Sequence variants of a minibinder against a Gemella cupin protein

The target is a cupin domain-containing protein from Gemella, with the sequence: MKKVKLDKNALLGGIILENDKYQVVHMNLKVGNQTDSYSNDKNILLLNISGKITVSFEEEVETVNEFELLEIPAGVEHVITCLQDAQIFVVKL

The starting binder has the sequence: GESPAQRRARRKRRRAAKLSGLKAKLDEYKAAGESEEIVADAQEKLDNAVEKLLQEAMKDIYSD

Backbone model:
């Protein structure tokens, strides 16, 4: 049994827990931050804890507000853009 | 040798240290009342570093 405390004041963040079965990420994003296009061979659950982001894929854009969760299927290339300073929690399974 | 997970943890620590240093410098210049140009330059360096290191962090998350 492991408990991990999130550092809400981290300037960027990253992987906070990983093992053979899953990887858990906490990221602090600032307005204007945008990732390159990435995909993963595993499904991703993205929870926005606070703030506002978009997830762009192909011709679509999903806005993910505070306390919203987005599932990103394996193999889907996407770009994350921060619209309001945000904290996101990401699980790869 | 160092495991892939240990390498990712080391890279995460290195990113955090670099950003903390740039943030401290920015805060120091603001507190000292440095010129708008000096503060803006320090802010730009921090912002550029965050953008670059975000991509590195995403690589650790999505590949490798």
């Amino acid at each position: 049994m492991k408990k991990v405390k999130l550092d809400k004041n981290a300037l960027l963040g990253g992987i906070i827990l990983e093992n053979d079965k899953y990887q858990v990420v906490h990221m602090n994003l600032k307005v204007g931050n945008q990732t390159d296009s990435y995909s993963n061979d595993k499904n991703i659950l993205l929870l926005n804890i606070s703030g506002k982001i978009t997830v762009s894929f192909e011709e679509e854009v999903e806005t993910v507000n505070e306390f919203e969760l987005l599932e990103i299927p394996a193999g889907v290339e996407h770009v994350i853009t921060c619209l309001q300073d945000a904290q996101i929690f990401v699980v790869k399974l | 040798g160092e495991s892939p997970a240990q390498r990712r943890a080391r890279r995460k620590r290195r990113r955090a240290a670099k950003l903390s240093g740039l943030k401290a410098k920015l805060d120091e210049y603001k507190a000292a009342g440095e010129s708008e140009e000096i503060v803006a330059d320090a802010q730009e360096k921090l912002d550029n570093a965050v953008e670059k290191l975000l991509q590195e962090a995403m690589k650790d998350i999505y590949s490798d």

Nothing here has been measured; all structures and all effects on binding are computed predictions.

Our model suggests that the first variant, R8F/Y62W, greatly hinders recognition of the target. In the starting design, our first template, binder Arg8 in helix 1 forms a salt bridge with target Glu18. Binder Tyr62 in helix 2 lies against target Tyr38, Ser39, Asn40, Ile44 and His78, and hydrogen-bonds to that histidine. Phenylalanine cannot form a salt bridge, but the variant has no reliable bound structure, and this pair alone cannot tell us which mutation is responsible.

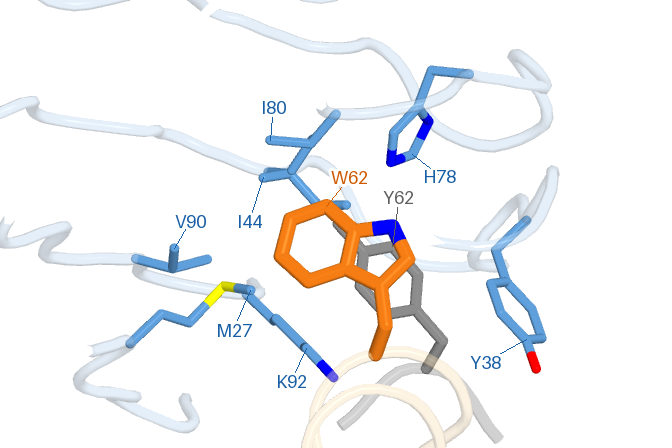
Y62W near target Tyr38, Ile44 and His78, with the old side chain in gray, the new one in orange and target residues in blue. Throughout, dashed lines are the polar contacts of just the one model drawn; the discussion ignores those that don't recur across predictions.

Relative to the template, predicted binding deteriorates with Q55E. Binder Gln55, in helix 2, hydrogen-bonds to the backbone of target Gln34 and Asp36. The variant cannot be placed with confidence, but a plausible reason for the loss is that glutamate lacks the amide that lets glutamine donate hydrogen bonds.

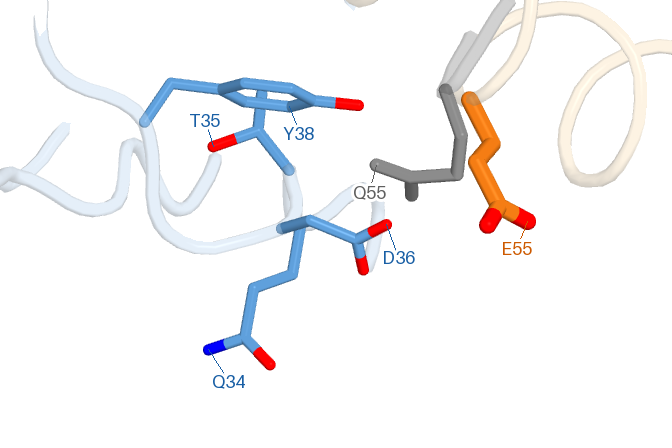
Q55E beside target Gln34, Thr35, Asp36 and Tyr38.

For L46D, the model flags a possible large loss of affinity. Binder Leu46, in helix 2, has no lasting contact with the target, and the variant's binding mode is uncertain. A charge in place of leucine may disturb the packing between the binder's own helices.

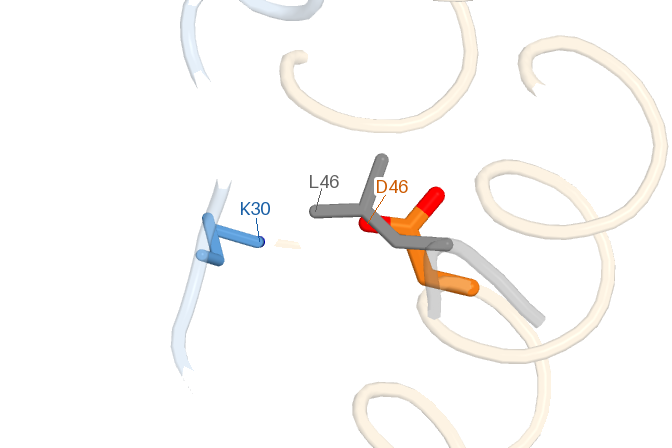
L46D laid onto the template's pose, near target Lys30.

Against the template, A5N/L54M is predicted to make a much poorer binder. Binder Ala5 in helix 1 only grazes target Glu18, whereas Leu54 in helix 2 rests on target Leu12, Asn33 and Thr35. That makes position 54 the more natural suspect, although neither mutation is tested alone and there is no dependable complex to inspect.

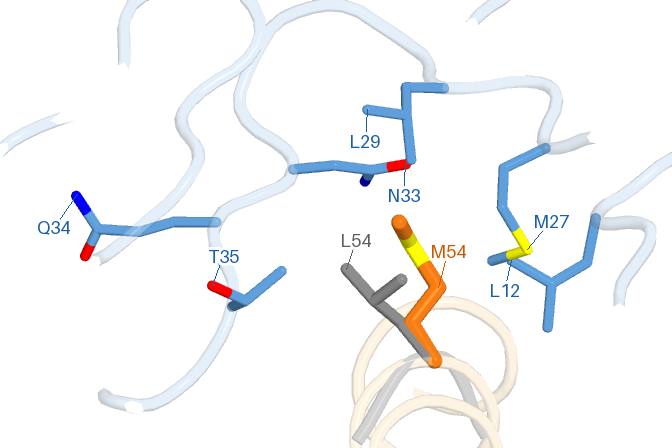
L54M laid onto the template's pose, among target Leu12, Leu29, Asn33 and Thr35.

With V50F in place, the binder is predicted to outperform the template. Binder Val50, in helix 2, hardly reaches target Asn33, while phenylalanine packs against target Leu11, Leu12, Lys30 and Asn33. Nearby, binder Leu54 trades target Thr35 for Leu29, and binder Met58 gains target Met27. The large ring appears to cover nonpolar loop surface that valine is too short to reach. This variant becomes the template.

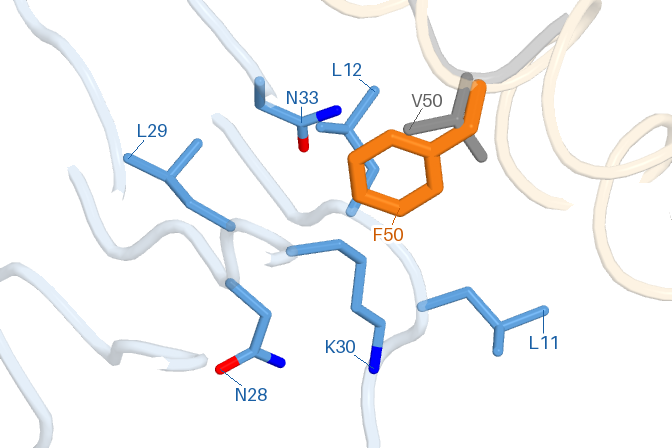
V50F among target Leu11, Leu12, Lys30 and Asn33.

Our model suggests that R15Y/Y62L severely hinders recognition. Binder Arg15, in helix 1, only brushes target Leu12, while leucine at binder position 62 gives up both the aromatic ring and the ability to hydrogen-bond to target His78. No trustworthy complex emerges, and either mutation could contribute.

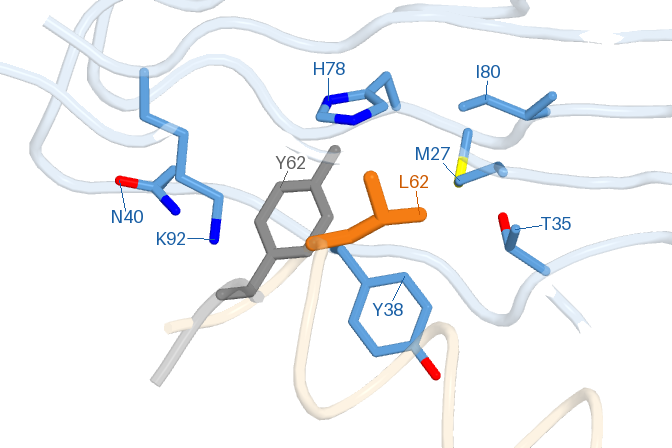
Y62L near target Tyr38, Asn40 and His78.

With A5R, computed binding deteriorates relative to the template. Unlike alanine, the new arginine forms a salt bridge with target Glu18 and a hydrogen bond to its backbone, but it also approaches the positive target Lys2. Elsewhere, binder Met58 loses target Met27, and binder Ile61 shifts from target Ile15 to Met27. Repulsion or repacking may outweigh the new bonds, so a salt bridge has to be judged with its surroundings.

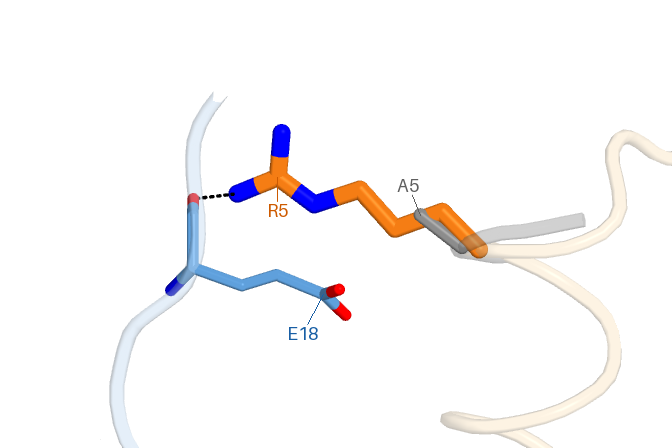
A5R beside target Glu18.

The prediction for Q55A points to a possible loss of affinity. Alanine gives up glutamine's hydrogen bonds to the backbone of target Gln34 and Asp36 and its packing against Thr35. Binder Lys59 also loses target Tyr38, and binder Met58 loses target Met27. Together with Q55E, this suggests that the loop favors a side chain that can both reach its backbone and donate to it.

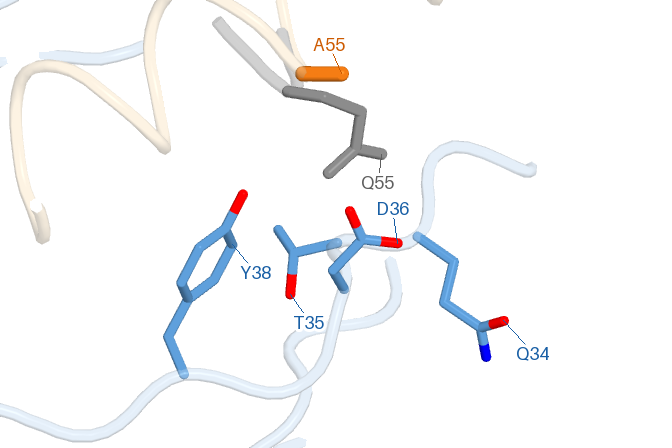
Q55A beside target Gln34, Thr35, Asp36 and Tyr38.

Against the template, R8H/K23I is predicted to give a far poorer binder. Histidine is shorter than arginine and mostly neutral, so it is unlikely to keep the salt bridge to target Glu18. Isoleucine replaces binder Lys23, which leans on target Leu11 from helix 1. The new contacts are uncertain, and the two effects cannot be separated.

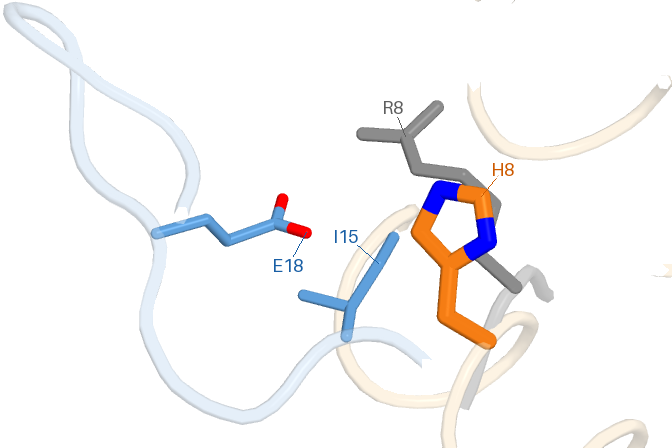
R8H near target Ile15 and Glu18.

With Y62W alone in place, the binder roughly matches the template in predicted binding. Tryptophan keeps the packing against target Tyr38 and Ile44 and the hydrogen bond to His78, and reaches Val90 while leaving Ser39 and Asn40. The site seems to accept either aromatic hydrogen-bond donor, which casts suspicion on R8F in the first variant. The template keeps Tyr62.

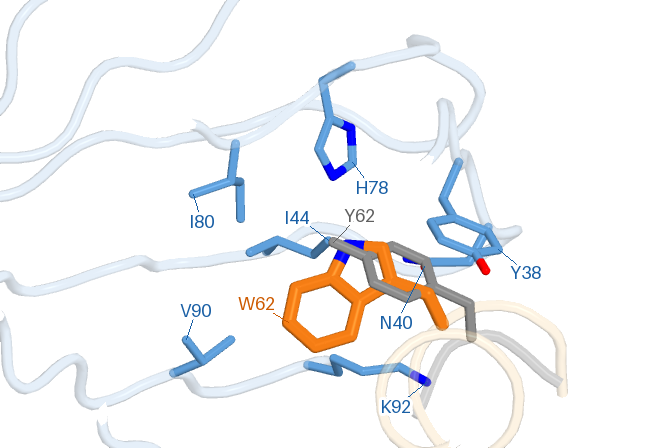
Y62W among target Tyr38, Ile44, His78 and Val90.

Our model suggests that K23L hinders recognition of the target. Leucine lies against target Leu11 just as lysine does, so the local contact does not explain the result. Farther away, binder Met58 and Ile61 lose target Met27 and Ile15 respectively, which may reflect a shift in how the binder sits.

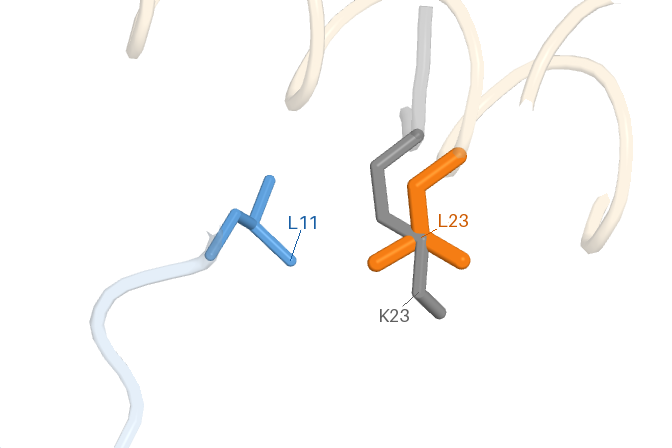
K23L beside target Leu11.

With E51L, predicted binding stays about level with the template. Binder Glu51, in helix 2, only skims target Asn33, and leucine makes similarly faint contact with target Asn33 and Gln34. This polar edge probably offers a hydrophobic side chain little to bury. The mutation is not carried forward.

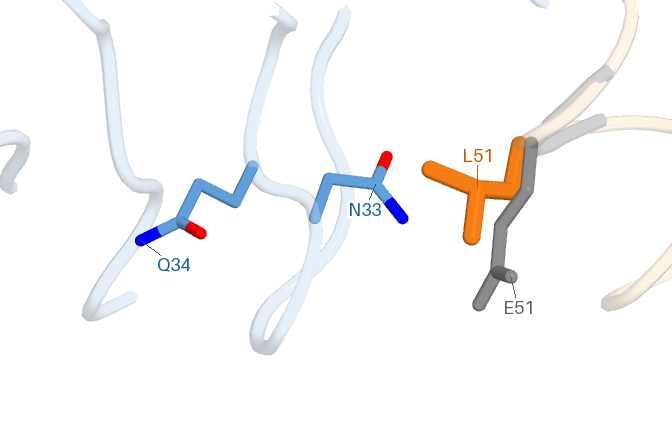
E51L near target Asn33 and Gln34.

For K12Q/A57L, the model flags a possible gain in affinity. In helix 1, binder Gln12 does what lysine did, resting on target Gly14 and hydrogen-bonding to the backbone of Ile15. In helix 2, binder Ala57 scarcely meets target Leu12 and Met27, whereas leucine packs against both and against Gly14. Binder Phe50 loses target Leu11, and binder Ile61 loses target Ile15. Filling a hydrophobic gap at position 57 is a reasonable explanation, but no variant isolates it. Both mutations enter the template.

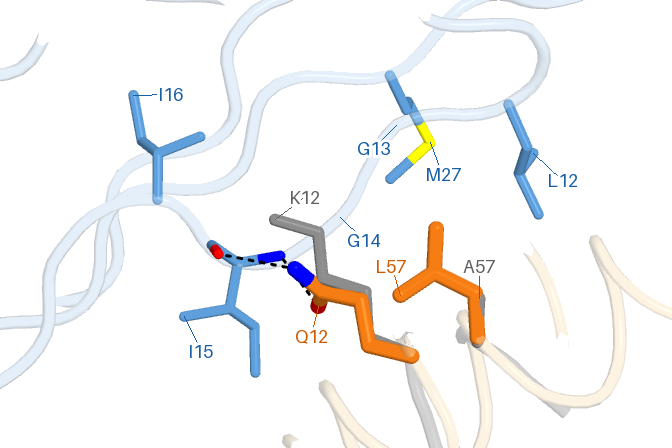
K12Q/A57L near target Leu12, Gly14, Ile15 and Met27.

Against this new template, R15K is predicted to make a much poorer binder. Arginine's marginal contact with target Leu12 disappears, and binder Gln12 gains packing against target Ile15. These small changes do not account for so large an effect, but positive charge alone is apparently not enough at position 15.

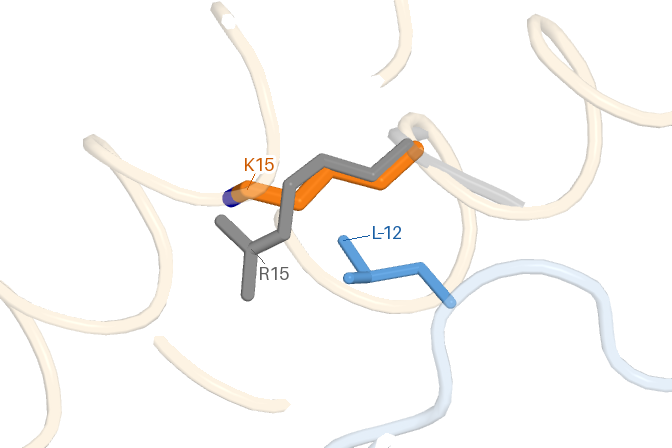
R15K beside target Leu12.

With F50V/Y62W in place, the binder is expected to underperform the template. Binder Phe50 packs against target Leu12, Leu29, Lys30 and Asn33, and valine retains only a trace of the Asn33 contact. Binder Trp62 stays against target Tyr38, Ser39 and His78, this time without the hydrogen bond. The earlier single mutations suggest that losing the ring at position 50 is the main cost.

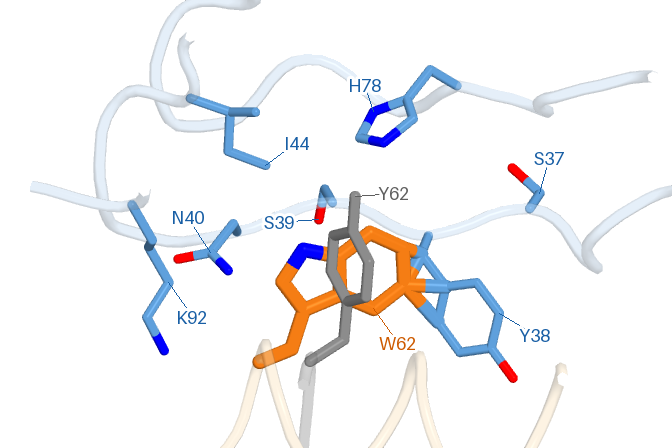
Y62W near target Tyr38, Ser39 and His78.

Our model suggests that L53P strongly hinders recognition. Leucine and proline alike make only glancing contact with target Leu12, but proline lacks a backbone amide hydrogen and probably distorts helix 2. Consistent with that, binder Phe50 moves from target Leu29 and Asn33 toward Leu11, and binder Leu19 loses target Leu12.

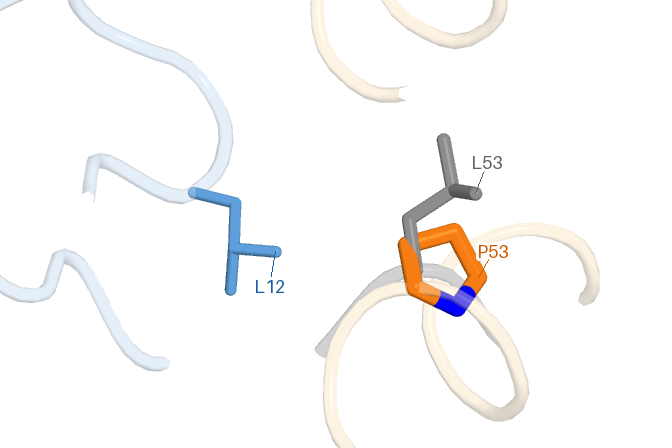
L53P beside target Leu12.

Relative to the template, predicted binding improves with R8K/S20N. Both positions lie in helix 1. Lysine preserves the salt bridge to target Glu18, and asparagine, like serine, only grazes target Leu11. The contacts reveal neither the reason for the gain nor which mutation supplies it. Both are carried into the template.

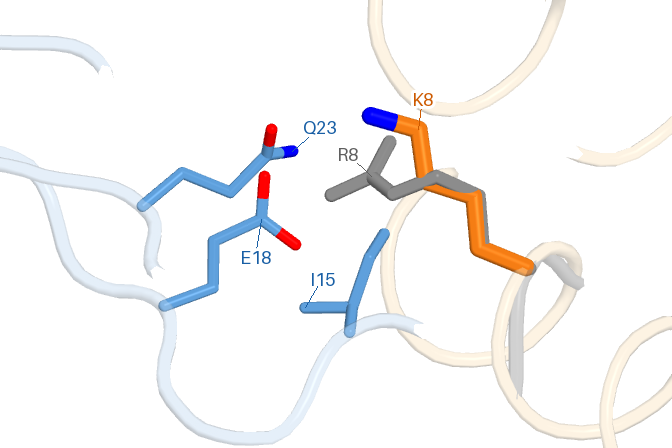
R8K near target Ile15, Glu18 and Gln23.

The prediction for E51N/Y62S signals a possible loss of affinity. Binder Asn51 remains at the fringe, near target Gln34, while binder Ser62 keeps only target Tyr38 from tyrosine's broad set of partners. The salt bridge between binder Asp47 and target Lys30 also goes. Emptying the aromatic site is the likeliest cause, though neither mutation is tested separately.

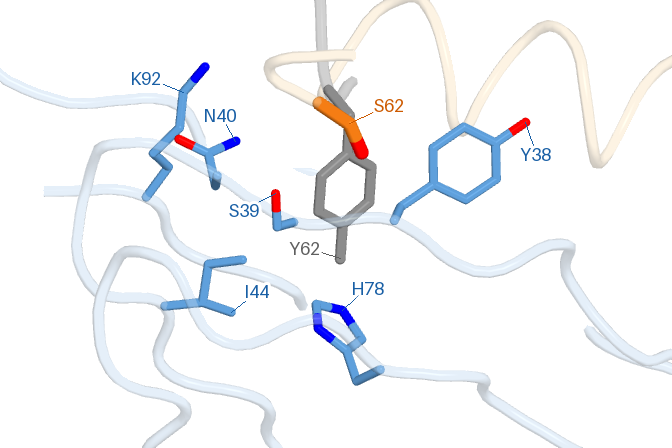
Y62S among target Tyr38, Asn40, Ile44 and His78.

Against the template, Q12I/R15M is predicted to leave a far poorer binder. An isoleucine side chain cannot hydrogen-bond to the backbone of target Ile15, and methionine removes binder Arg15, for which even lysine is a poor substitute. Either could matter, and the model offers no reliable bound arrangement to compare.

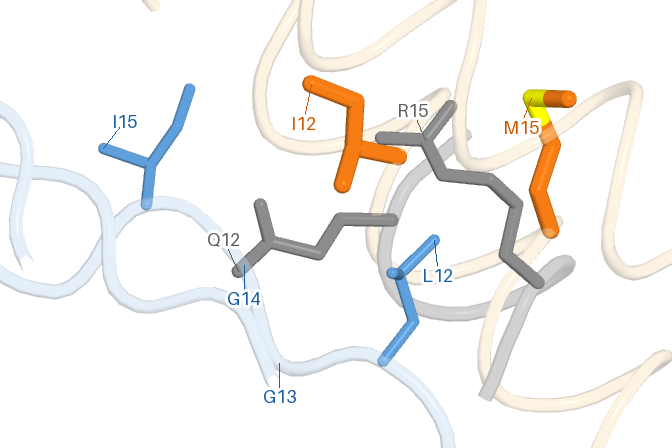
Q12I/R15M near target Leu12, Gly13, Gly14 and Ile15.

The best design overall carries R8K/K12Q/S20N/V50F/A57L. It is predicted to bind far better than the starting design, and its interface is modelled with confidence.

Its sequence is: GESPAQRKARRQRRRAAKLNGLKAKLDEYKAAGESEEIVADAQEKLDNAFEKLLQELMKDIYSD

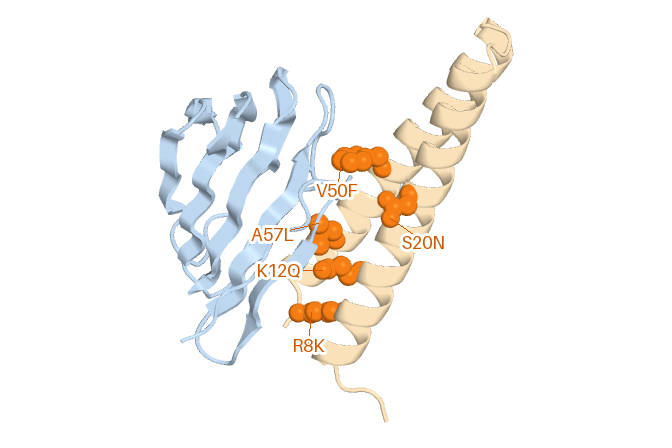
The whole final complex, with the target in pale blue, the binder in pale orange and the side chains that differ from the start as orange spheres.

The predictions favor a binder whose helix 2 presents large hydrophobic side chains. Binder Phe50, Leu54, Leu57 and Met58 cover the surface around target Leu12, Met27 and Leu29, with the clearest evidence for the ring at position 50, and binder Ile61 extends the packing to target Val25. Binder position 62 favors tyrosine or tryptophan beside target Tyr38 and His78, and position 55 favors glutamine for bonding to the backbone of target Gln34 and Asp36.

On helix 1, the favored designs have lysine or arginine at position 8 facing target Glu18, and a hydrogen-bond donor such as glutamine or lysine at position 12 for the backbone of target Ile15. They keep binder Leu19 and Lys23 against target Leu11, and they keep binder Arg15 despite its faint contact. The predictions argue against arginine at binder position 5, leucine at 23, aspartate at 46, proline at 53 and, less directly, a nonaromatic residue at 62. Several of these positions hardly meet the target, so a lack of contacts does not make a residue safe to change.